# Side-chain swaps in a minibinder against a transposase-like zinc-binding protein

The target was a transposase-like zinc-binding domain-containing protein from uncultured Sneathia sp.

Target sequence: MEEKAIDKYLALNKEDQKSIYDNMLEEYVKKVRVCFFCKSRKIKKNGKQYNIQRFICLKCSKTFAVSTLPPQNKLKKYISLYIKEYDIKKISDILNVSPKQQFQWRTKFIDEINKIYEN

Starting binder sequence: MSKYEKIIRELAEKFIESLEGAKEFIAKNVENEETREDMYDILEYLKENPEYLEIGLRFLERLLRR

In silico complex, binder last:
């Protein structure tokens, strides 16, 4: 199942590969909503710009996009390392992410791939 | 079958019965404390997300192999 998922992902076109990443990022952001500037969890959605969800911090009144949230670059890098079949310890060393976080990203990645192929 | 595959097979049998039994098995059979704590975190997630059990068991085996 997992080994087939990497092959399935690599067979997808770039638009579908981007869609998987975008869905994973959106779900991850929902779980870790903190203000990029003051770290407050008092965050509300603040419309979309170019189809990218923006947020406003209710504590400091600053706005930001999904792409500015820590650890957005770690998720993208995780996918690239996982596809190359780096082991858990190596990924932990490179990205400083826990095995639990890697597992959660891994399962979501596989789910998103399977959803595309089920349709 | 490797020793890690045997450990994970028995872990799976214990986990199906109870999360606590699986944790006890890990406490007795996995020496490294950091590895034990990481495995506990994964099992707790699997309890709430049982559809990932098969993927989770393979992930746990890789944790043991480091």
């Amino acid at each position: 199942m997992e080994e087939k998922a990497i092959d399935k992902y690599l067979a997808l076109n770039k638009e579908d590969q981007k869609s998987i990443y975008d869905n994973m990022l959106e779900e991850y952001v929902k779980k870790v909503r903190v203000c990029f500037f003051c770290k407050s969890r008092k965050i509300k959605k603040n419309g979309k710009q170019y189809n990218i969800q923006r947020f406003i911090c209710l504590k400091c009144s600053k706005t930001f996009a999904v792409s500015t949230l820590p650890p957005q670059n770690k998720l993208k890098k995780y996918i690239s390392l996982y596809i190359k079949e780096y082991d858990i310890k190596k990924i932990s060393d490179i990205l400083n992410v826990s095995p639990k976080q890697q597992f959660q990203w891994r399962t979501k990645f596989i789910d998103e791939i399977n959803k595309i192929y089920e349709n | 079958m490797s020793k890690y595959e045997k450990i994970i097979r028995e872990l799976a049998e214990k986990f199906i019965e109870s999360l606590e039994g699986a944790k006890e098995f890990i406490a007795k059979n996995v020496e490294n404390e950091e590895t034990r704590e990481d495995m506990y975190d994964i099992l707790e997630y699997l309890k709430e997300n049982p559809e990932y059990l098969e993927i989770g068991l393979r992930f746990l085996e890789r944790l043991l192999r480091r």

All structures and binding changes described here were computed, and none was measured in the laboratory.

## Design 1: L46F

The L46F change seemed to hurt predicted binding badly relative to the starting binder, the first incumbent. Leu46, on the binder's third helix, had rested against the target's Phe103, but with phenylalanine there the complex could not be modelled reliably. The swap kept the position hydrophobic, so the likelier difficulty was fitting a larger, rigid ring into the space leucine had occupied.

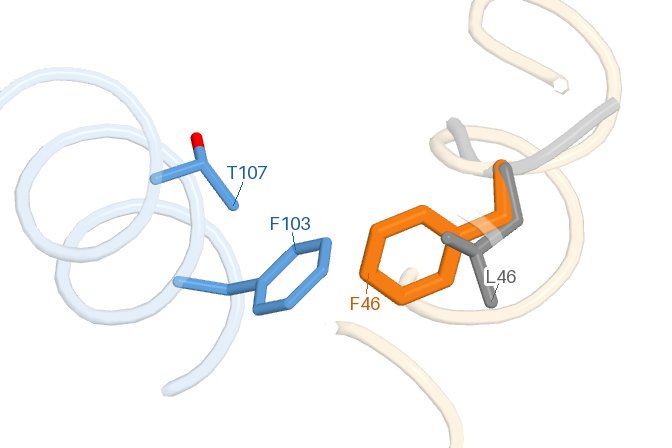
L46F overlaid on the earlier pose near the target's Phe103 and Thr107, with the old side chain gray, the new one orange and target residues blue. Each close-up shows one of several predicted models, with close polar atoms joined by dashes; some don't hold up in repeat predictions, and the text doesn't count them.

## Design 2: F59M

Predicted affinity fell sharply with F59M. Phe59, on the binder's fourth helix, had nestled among the target's Ile88, Pro99, Gln102, Phe103 and Arg106. The methionine variant found no dependable binding position. Methionine is nonpolar but slender and flexible, and it probably could not replace the broad face of a ring.

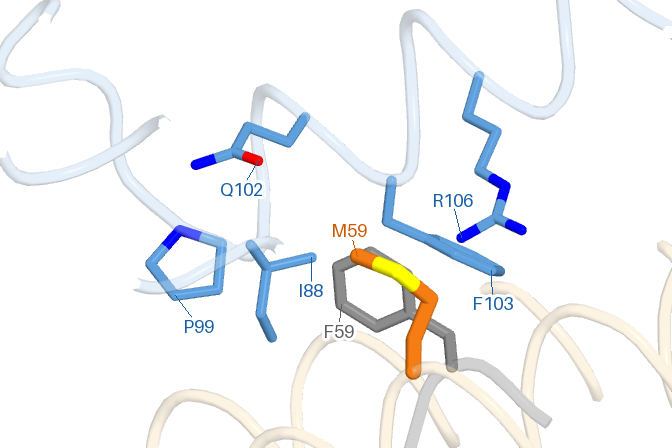
F59M with the target's Ile88, Pro99, Gln102, Phe103 and Arg106.

## Design 3: F59I

The binder bearing F59I was predicted to hold the target far less well than the incumbent. Again no trustworthy arrangement emerged. Isoleucine is shorter than phenylalanine and branches near the backbone, so it may have failed to span the patch from the target's Ile88 to Phe103. Hydrophobicity alone appeared insufficient here.

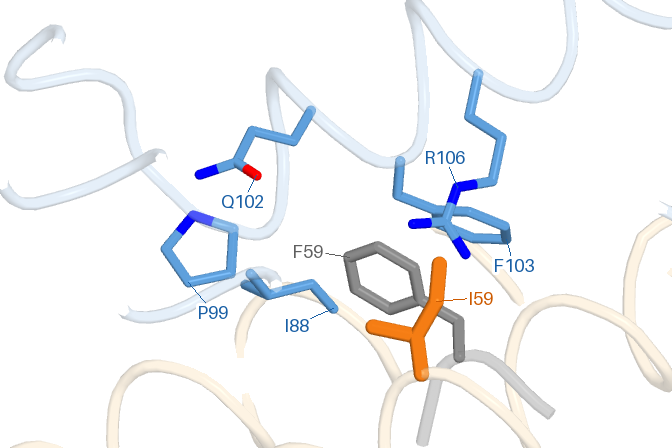
F59I with the target's Ile88, Pro99, Gln102, Phe103 and Arg106.

## Design 4: F59E

Applied to this binder, F59E was predicted to be highly detrimental. Glu59 still touched the target's Ile88 and Phe103 and formed a salt bridge with Arg106, but gave up the ring's contacts with Pro99 and Gln102. The binder's Leu63 also lost the target's Ile88, while its Arg62 gained that contact. An ion pair apparently could not compensate for lost packing and a charge placed among nonpolar groups.

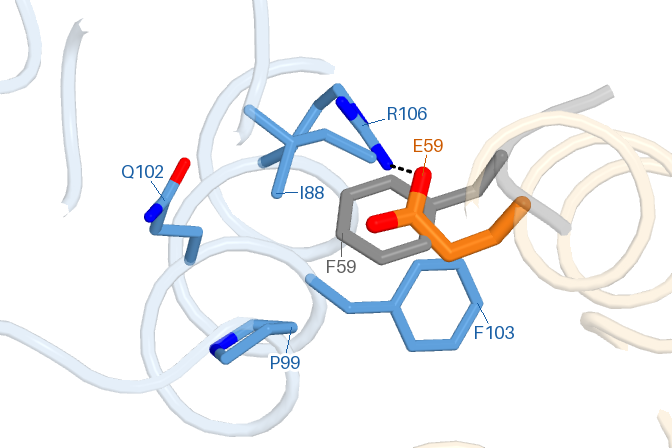
F59E with the target's Ile88, Pro99, Gln102, Phe103 and Arg106.

## Design 5: Y45E

The Y45E change seemed to help predicted binding, and this design became the incumbent. Tyr45, on the binder's third helix, had lain against the target's Phe103 and Gln104. Glutamate kept those contacts, hydrogen-bonded to Gln104 and reached the target's Lys100, forming a salt bridge. Unlike the same substitution at position 59, it added polar partners without surrendering a neighbor, which may explain the gain.

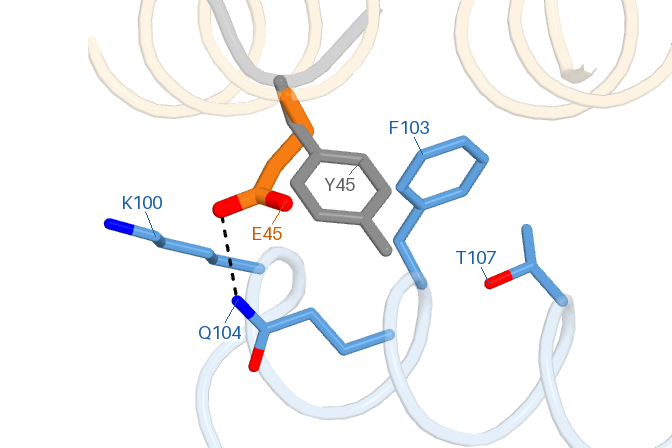
Y45E with the target's Lys100, Phe103, Gln104 and Thr107.

## Design 6: L46F

With Glu45 now in place, L46F sent predicted affinity steeply down. Leucine's contact with the target's Phe103 again gave way to an uncertain complex. Removing the bulky tyrosine next door had evidently not made a ring acceptable at binder position 46.

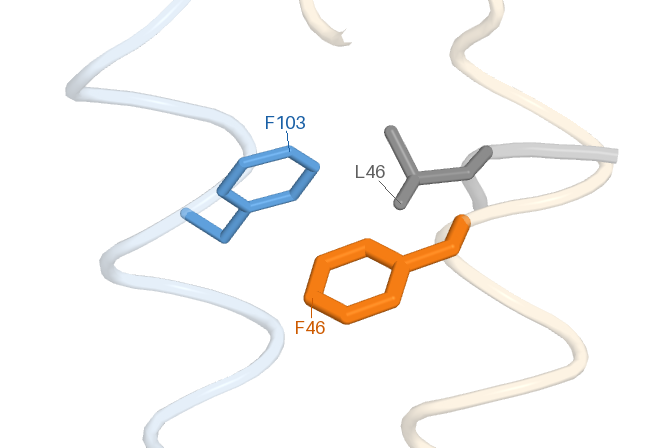
L46F overlaid on the earlier pose beside the target's Phe103.

## Design 7: E45R

The binder bearing E45R was predicted to bind much more weakly than the incumbent, and its placement could not be resolved. Glu45 had paired with the target's Lys100 and hydrogen-bonded to Gln104. Arginine would bring a positive charge toward that lysine. The order of preference, glutamate over neutral tyrosine over arginine, was consistent with an electrostatic effect.

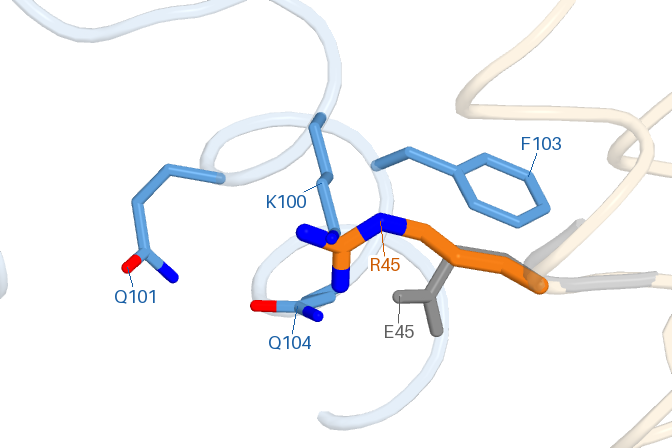
E45R overlaid on the earlier pose with the target's Lys100, Gln101, Phe103 and Gln104.

## Design 8: R58N+F59M+L63M

Together, R58N+F59M+L63M were predicted to be detrimental to binding. On the binder's fourth helix, Asn58 only grazed the target's Glu2, whereas Arg58 had formed a salt bridge with Glu3. Both methionines kept the target's Ile88 but lost Pro99, and Met59 also retained Gln102, Phe103 and Arg106.

Elsewhere, the binder's Arg62 lost its pairing with the target's Glu2. Its Tyr52 and Ile55 gained contact with the target's Phe103, and Ile55 with Arg106 as well. The lost ion pairs and the uncovered proline may have outweighed these gains, but the swaps could not be judged separately.

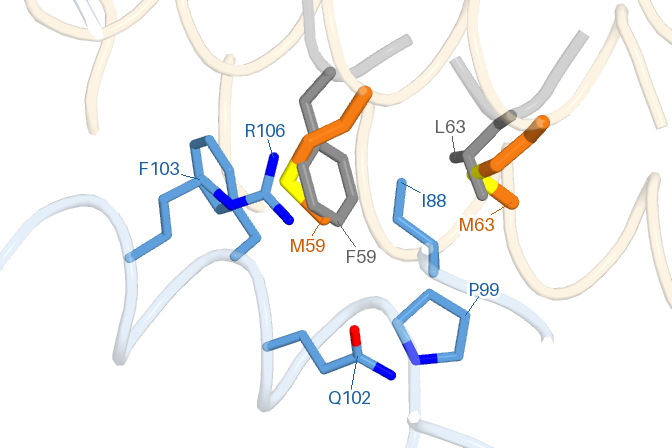
F59M and L63M with the target's Ile88, Pro99, Gln102, Phe103 and Arg106.

## Design 9: D41F

The D41F change seemed to do severe harm to predicted binding. Asp41, on the binder's third helix, had sat against the target's Lys100, and the phenylalanine variant yielded no credible complex. A small acidic group suits the surroundings of a lysine, so lost charge, added bulk or both could have been responsible.

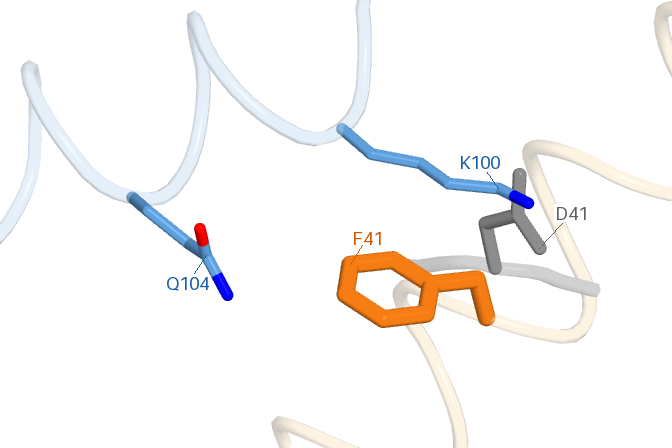
D41F with the target's Lys100 and Gln104.

## Design 10: Y52S

Predicted affinity dropped a long way with Y52S. Tyr52, in the loop between the binder's third and fourth helices, had leaned on the target's Thr107. With serine, the binder's position became uncertain. Serine keeps a hydroxyl but has neither tyrosine's reach nor its surface, suggesting that the ring mattered.

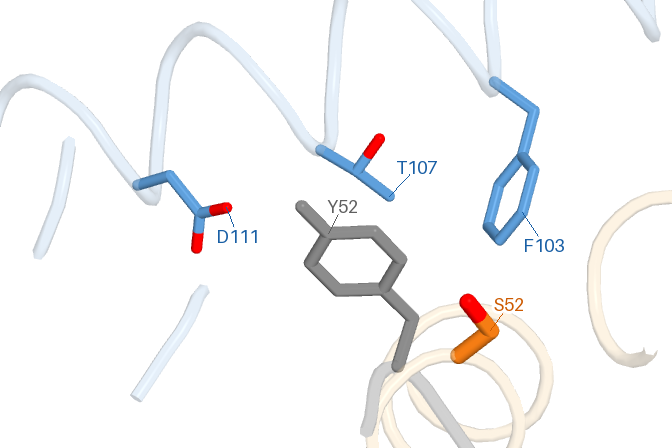
Y52S overlaid on the earlier pose with the target's Phe103, Thr107 and Asp111.

## Design 11: G56V

The binder bearing G56V was predicted to grip the target far more poorly than the incumbent, with no reliable docking. Gly56, on the binder's fourth helix, had only brushed the target's Phe103. That faint contact need not have meant a gap waiting to be filled. The absence of a side chain may have been what left room for the target's ring.

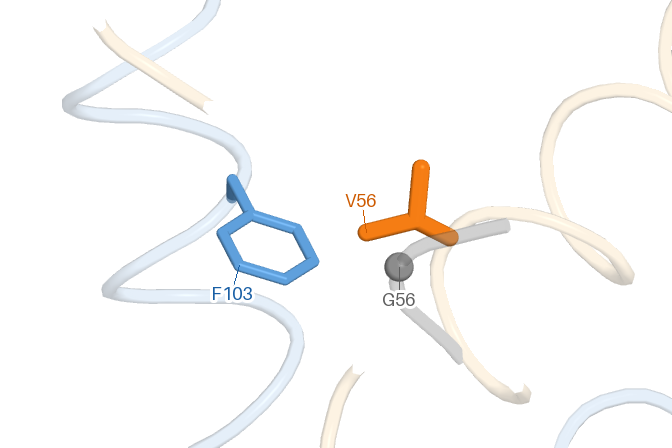
G56V overlaid on the earlier pose beside the target's Phe103.

## Design 12: D38V+F59L+L63Q

Applied to the incumbent, D38V+F59L+L63Q was predicted to be very damaging, and no convincing complex formed. The binder's Asp38, on the third helix, and its Phe59 and Leu63 had all touched the target's Pro99, and the latter pair also covered Ile88. Shrinking the ring and making position 63 polar plausibly weakened that nonpolar cluster, though no swap was isolated.

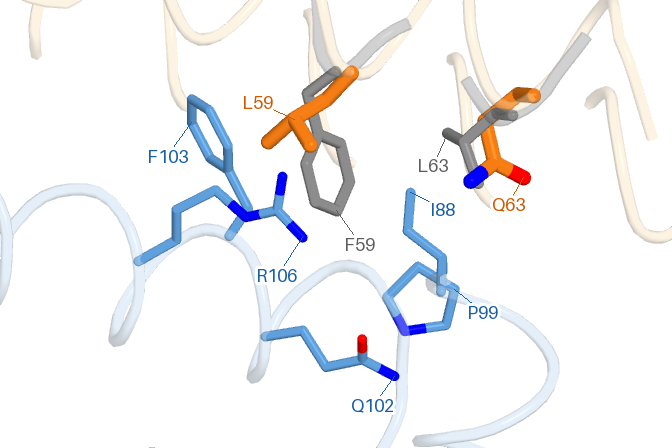
F59L and L63Q overlaid on the earlier pose with the target's Ile88, Pro99, Gln102, Phe103 and Arg106.

## Design 13: Y52Q+I55F+L63S

The Y52Q+I55F+L63S changes seemed to hurt predicted binding greatly, leaving the pose in doubt. Tyr52 had met the target's Thr107, Ile55 its Met1 and Ile110, and Leu63 its Ile88 and Pro99. The swaps removed nonpolar surface at both ends of the binder's fourth helix and added a ring in between. Any of them might have caused the decline.

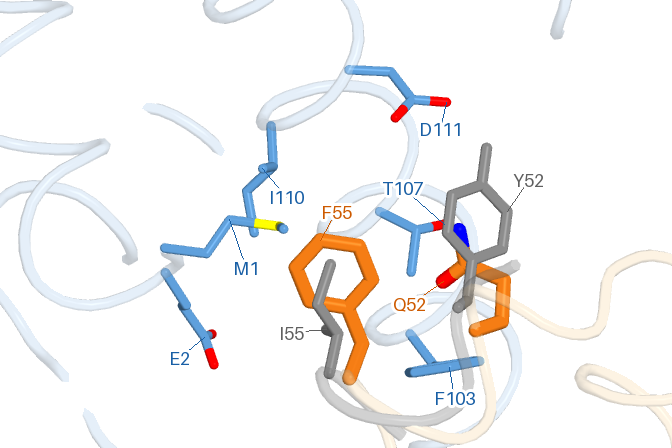
I55F and Y52Q overlaid on the earlier pose with the target's Met1, Glu2, Phe103, Thr107, Ile110 and Asp111.

## Design 14: R66Q

Predicted affinity rose with R66Q, which joined Y45E in a new incumbent. Arg66, the binder's last residue, had made only glancing contact with the target's Ile88 and Pro99. Glutamine settled against the target's Asp87, Ile88 and Lys89 and hydrogen-bonded to the backbone of Lys89. A shorter, neutral amide probably suited this spot because it could engage the main chain without bringing a positive charge near the lysine.

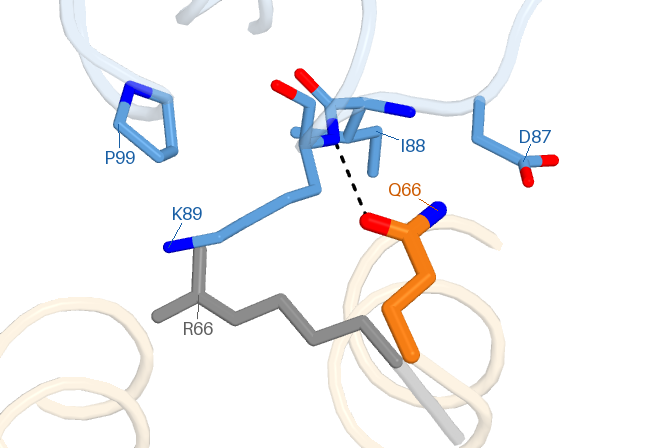
R66Q with the target's Asp87, Ile88, Lys89 and Pro99.

## Design 15: F59V+R62V+Q66I

The binder bearing F59V+R62V+Q66I was predicted to bind far worse than the incumbent, and it shifted on the target. Val59 kept the target's Ile88, Pro99 and Phe103 but lost Gln102 and Arg106. Val62 exchanged arginine's salt bridge with the target's Glu2 for contact with Ile88 and Pro99. Ile66 touched only Pro99, without the backbone hydrogen bond.

On the binder's third helix, Asp38 left the target's Pro99 and, like Asp41, formed a salt bridge with Lys100, while Glu45 lost Gln104. The new contacts apparently could not replace the old fit, although the swaps' individual shares were unknown.

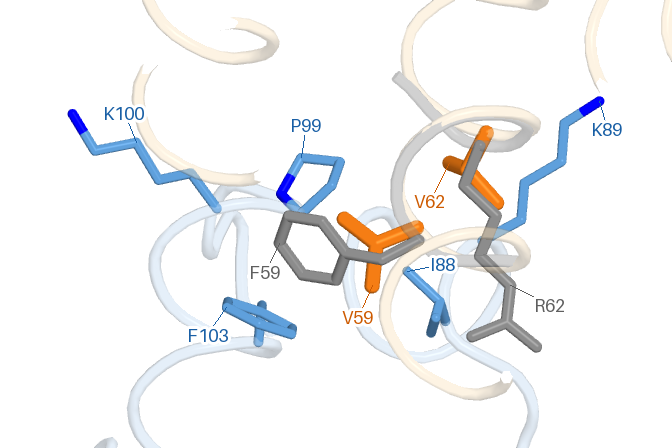
F59V and R62V, with the old binder overlaid on the new pose, near the target's Ile88, Lys89, Pro99, Lys100 and Phe103.

## Design 16: L63Y

Applied to this binder, L63Y was predicted to be strongly unfavorable. Tyrosine kept leucine's contacts with the target's Ile88 and Pro99 and added Lys89. However, the binder moved, and its distant Tyr52 lost a hydrogen bond to the target's Asp111. The larger side chain may have levered the rest of the interface out of register.

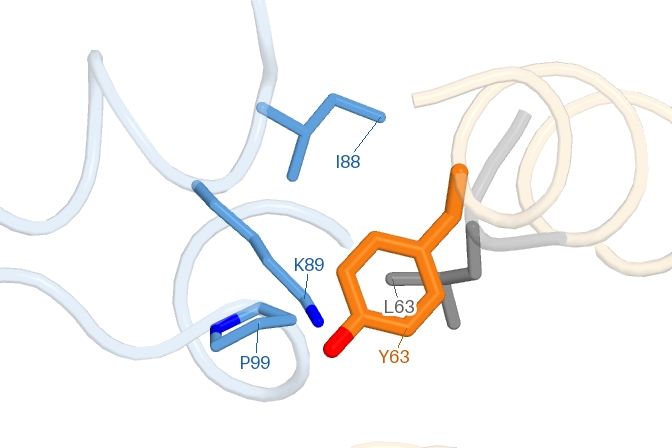
L63Y with the target's Ile88, Lys89 and Pro99.

## Design 17: Y52K

The Y52K change seemed to hurt predicted binding. Tyr52 had contacted the target's Thr107 and Asp111, hydrogen-bonding to the latter. Lysine touched and hydrogen-bonded to Thr107 but made no salt bridge with Asp111, despite the opposite charge. The binder's Ile42 gained contact with the target's Lys100. As with serine, the missing ring was a plausible cause of the loss.

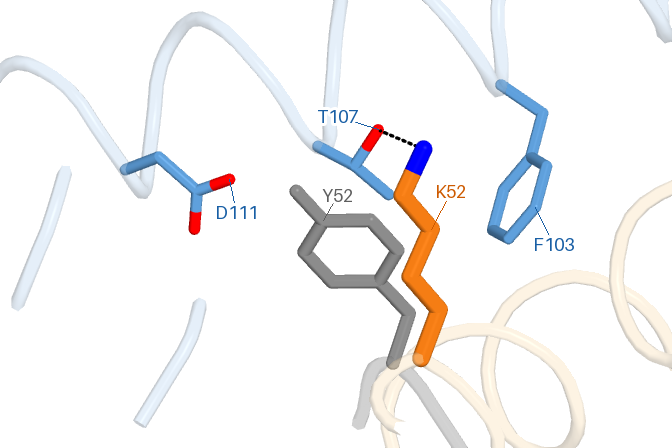
Y52K with the target's Phe103, Thr107 and Asp111.

## Design 18: R9E+I55E+R62E

Predicted affinity went up with R9E+I55E+R62E, and this design became the incumbent. Position 9, on the binder's first helix, made no lasting target contact before or after. Glu55 preserved isoleucine's contact with the target's Ile110 and added a salt bridge to Arg106. Arg62 had paired with the target's Glu2 but lay close to the like-charged Arg106. Glu62 instead paired with Arg106 and rested on the target's Ile88.

Turning repulsion into attraction around Arg106, with the binder's Phe59 still in place, was a reasonable explanation for the gain. No swap could be credited alone.

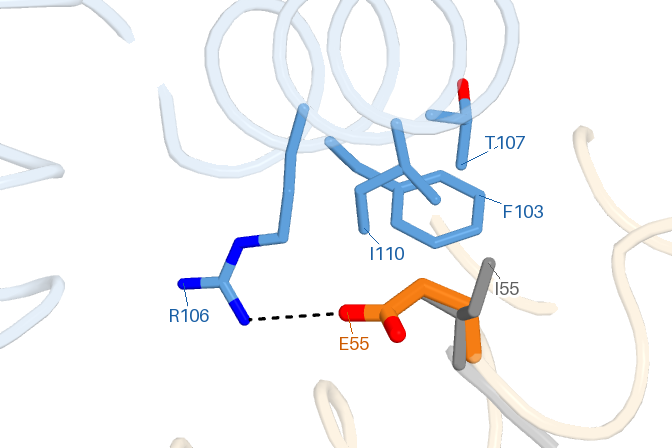
I55E with the target's Phe103, Arg106, Thr107 and Ile110.

## The resulting binder

The best design carried R9E+Y45E+I55E+R62E+R66Q. It was predicted to bind far better than the starting binder, and its interface was modelled with confidence.

Final binder sequence: MSKYEKIIEELAEKFIESLEGAKEFIAKNVENEETREDMYDILEELKENPEYLEEGLRFLEELLRQ

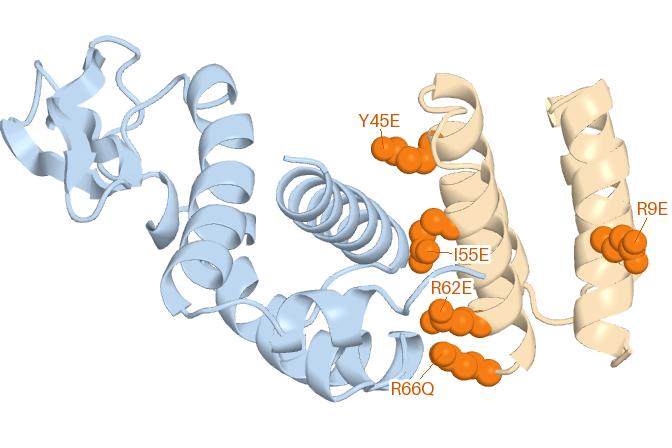
The whole final complex, with the target pale blue, the binder pale orange and side chains that differ from the start shown as orange spheres.

## What this target wants from a binder

The predictions favored a closely fitted nonpolar core over the target's Ile88, Pro99 and Phe103. Binder position 59 needed phenylalanine, which outperformed every replacement tried. Leucine was preferred at 46 and 63 and glycine at 56, where larger side chains were costly. The binder's Asp38 and Ile42 also touched this patch, though neither was tested alone, and tyrosine was favored at 52, against the target's Thr107.

Around that core, the predictions favored acidic groups facing the target's basic residues: Asp41 and Glu45 near Lys100, and Glu55 and Glu62, tested only as part of a set, beside Arg106. In the final model, the binder's Glu45 kept its hydrogen bond to the target's Gln104, though not the salt bridge to Lys100. At position 66, glutamine was preferred, apparently for its hold on the backbone of the target's Lys89.

The changes to avoid, by these predictions, were removing the rings at binder positions 52 and 59, crowding 46, 56 or 63, and placing a positive charge at 45 or a bulky hydrophobe at 41. New salt bridges accompanied better predicted binding only when the core packing was preserved.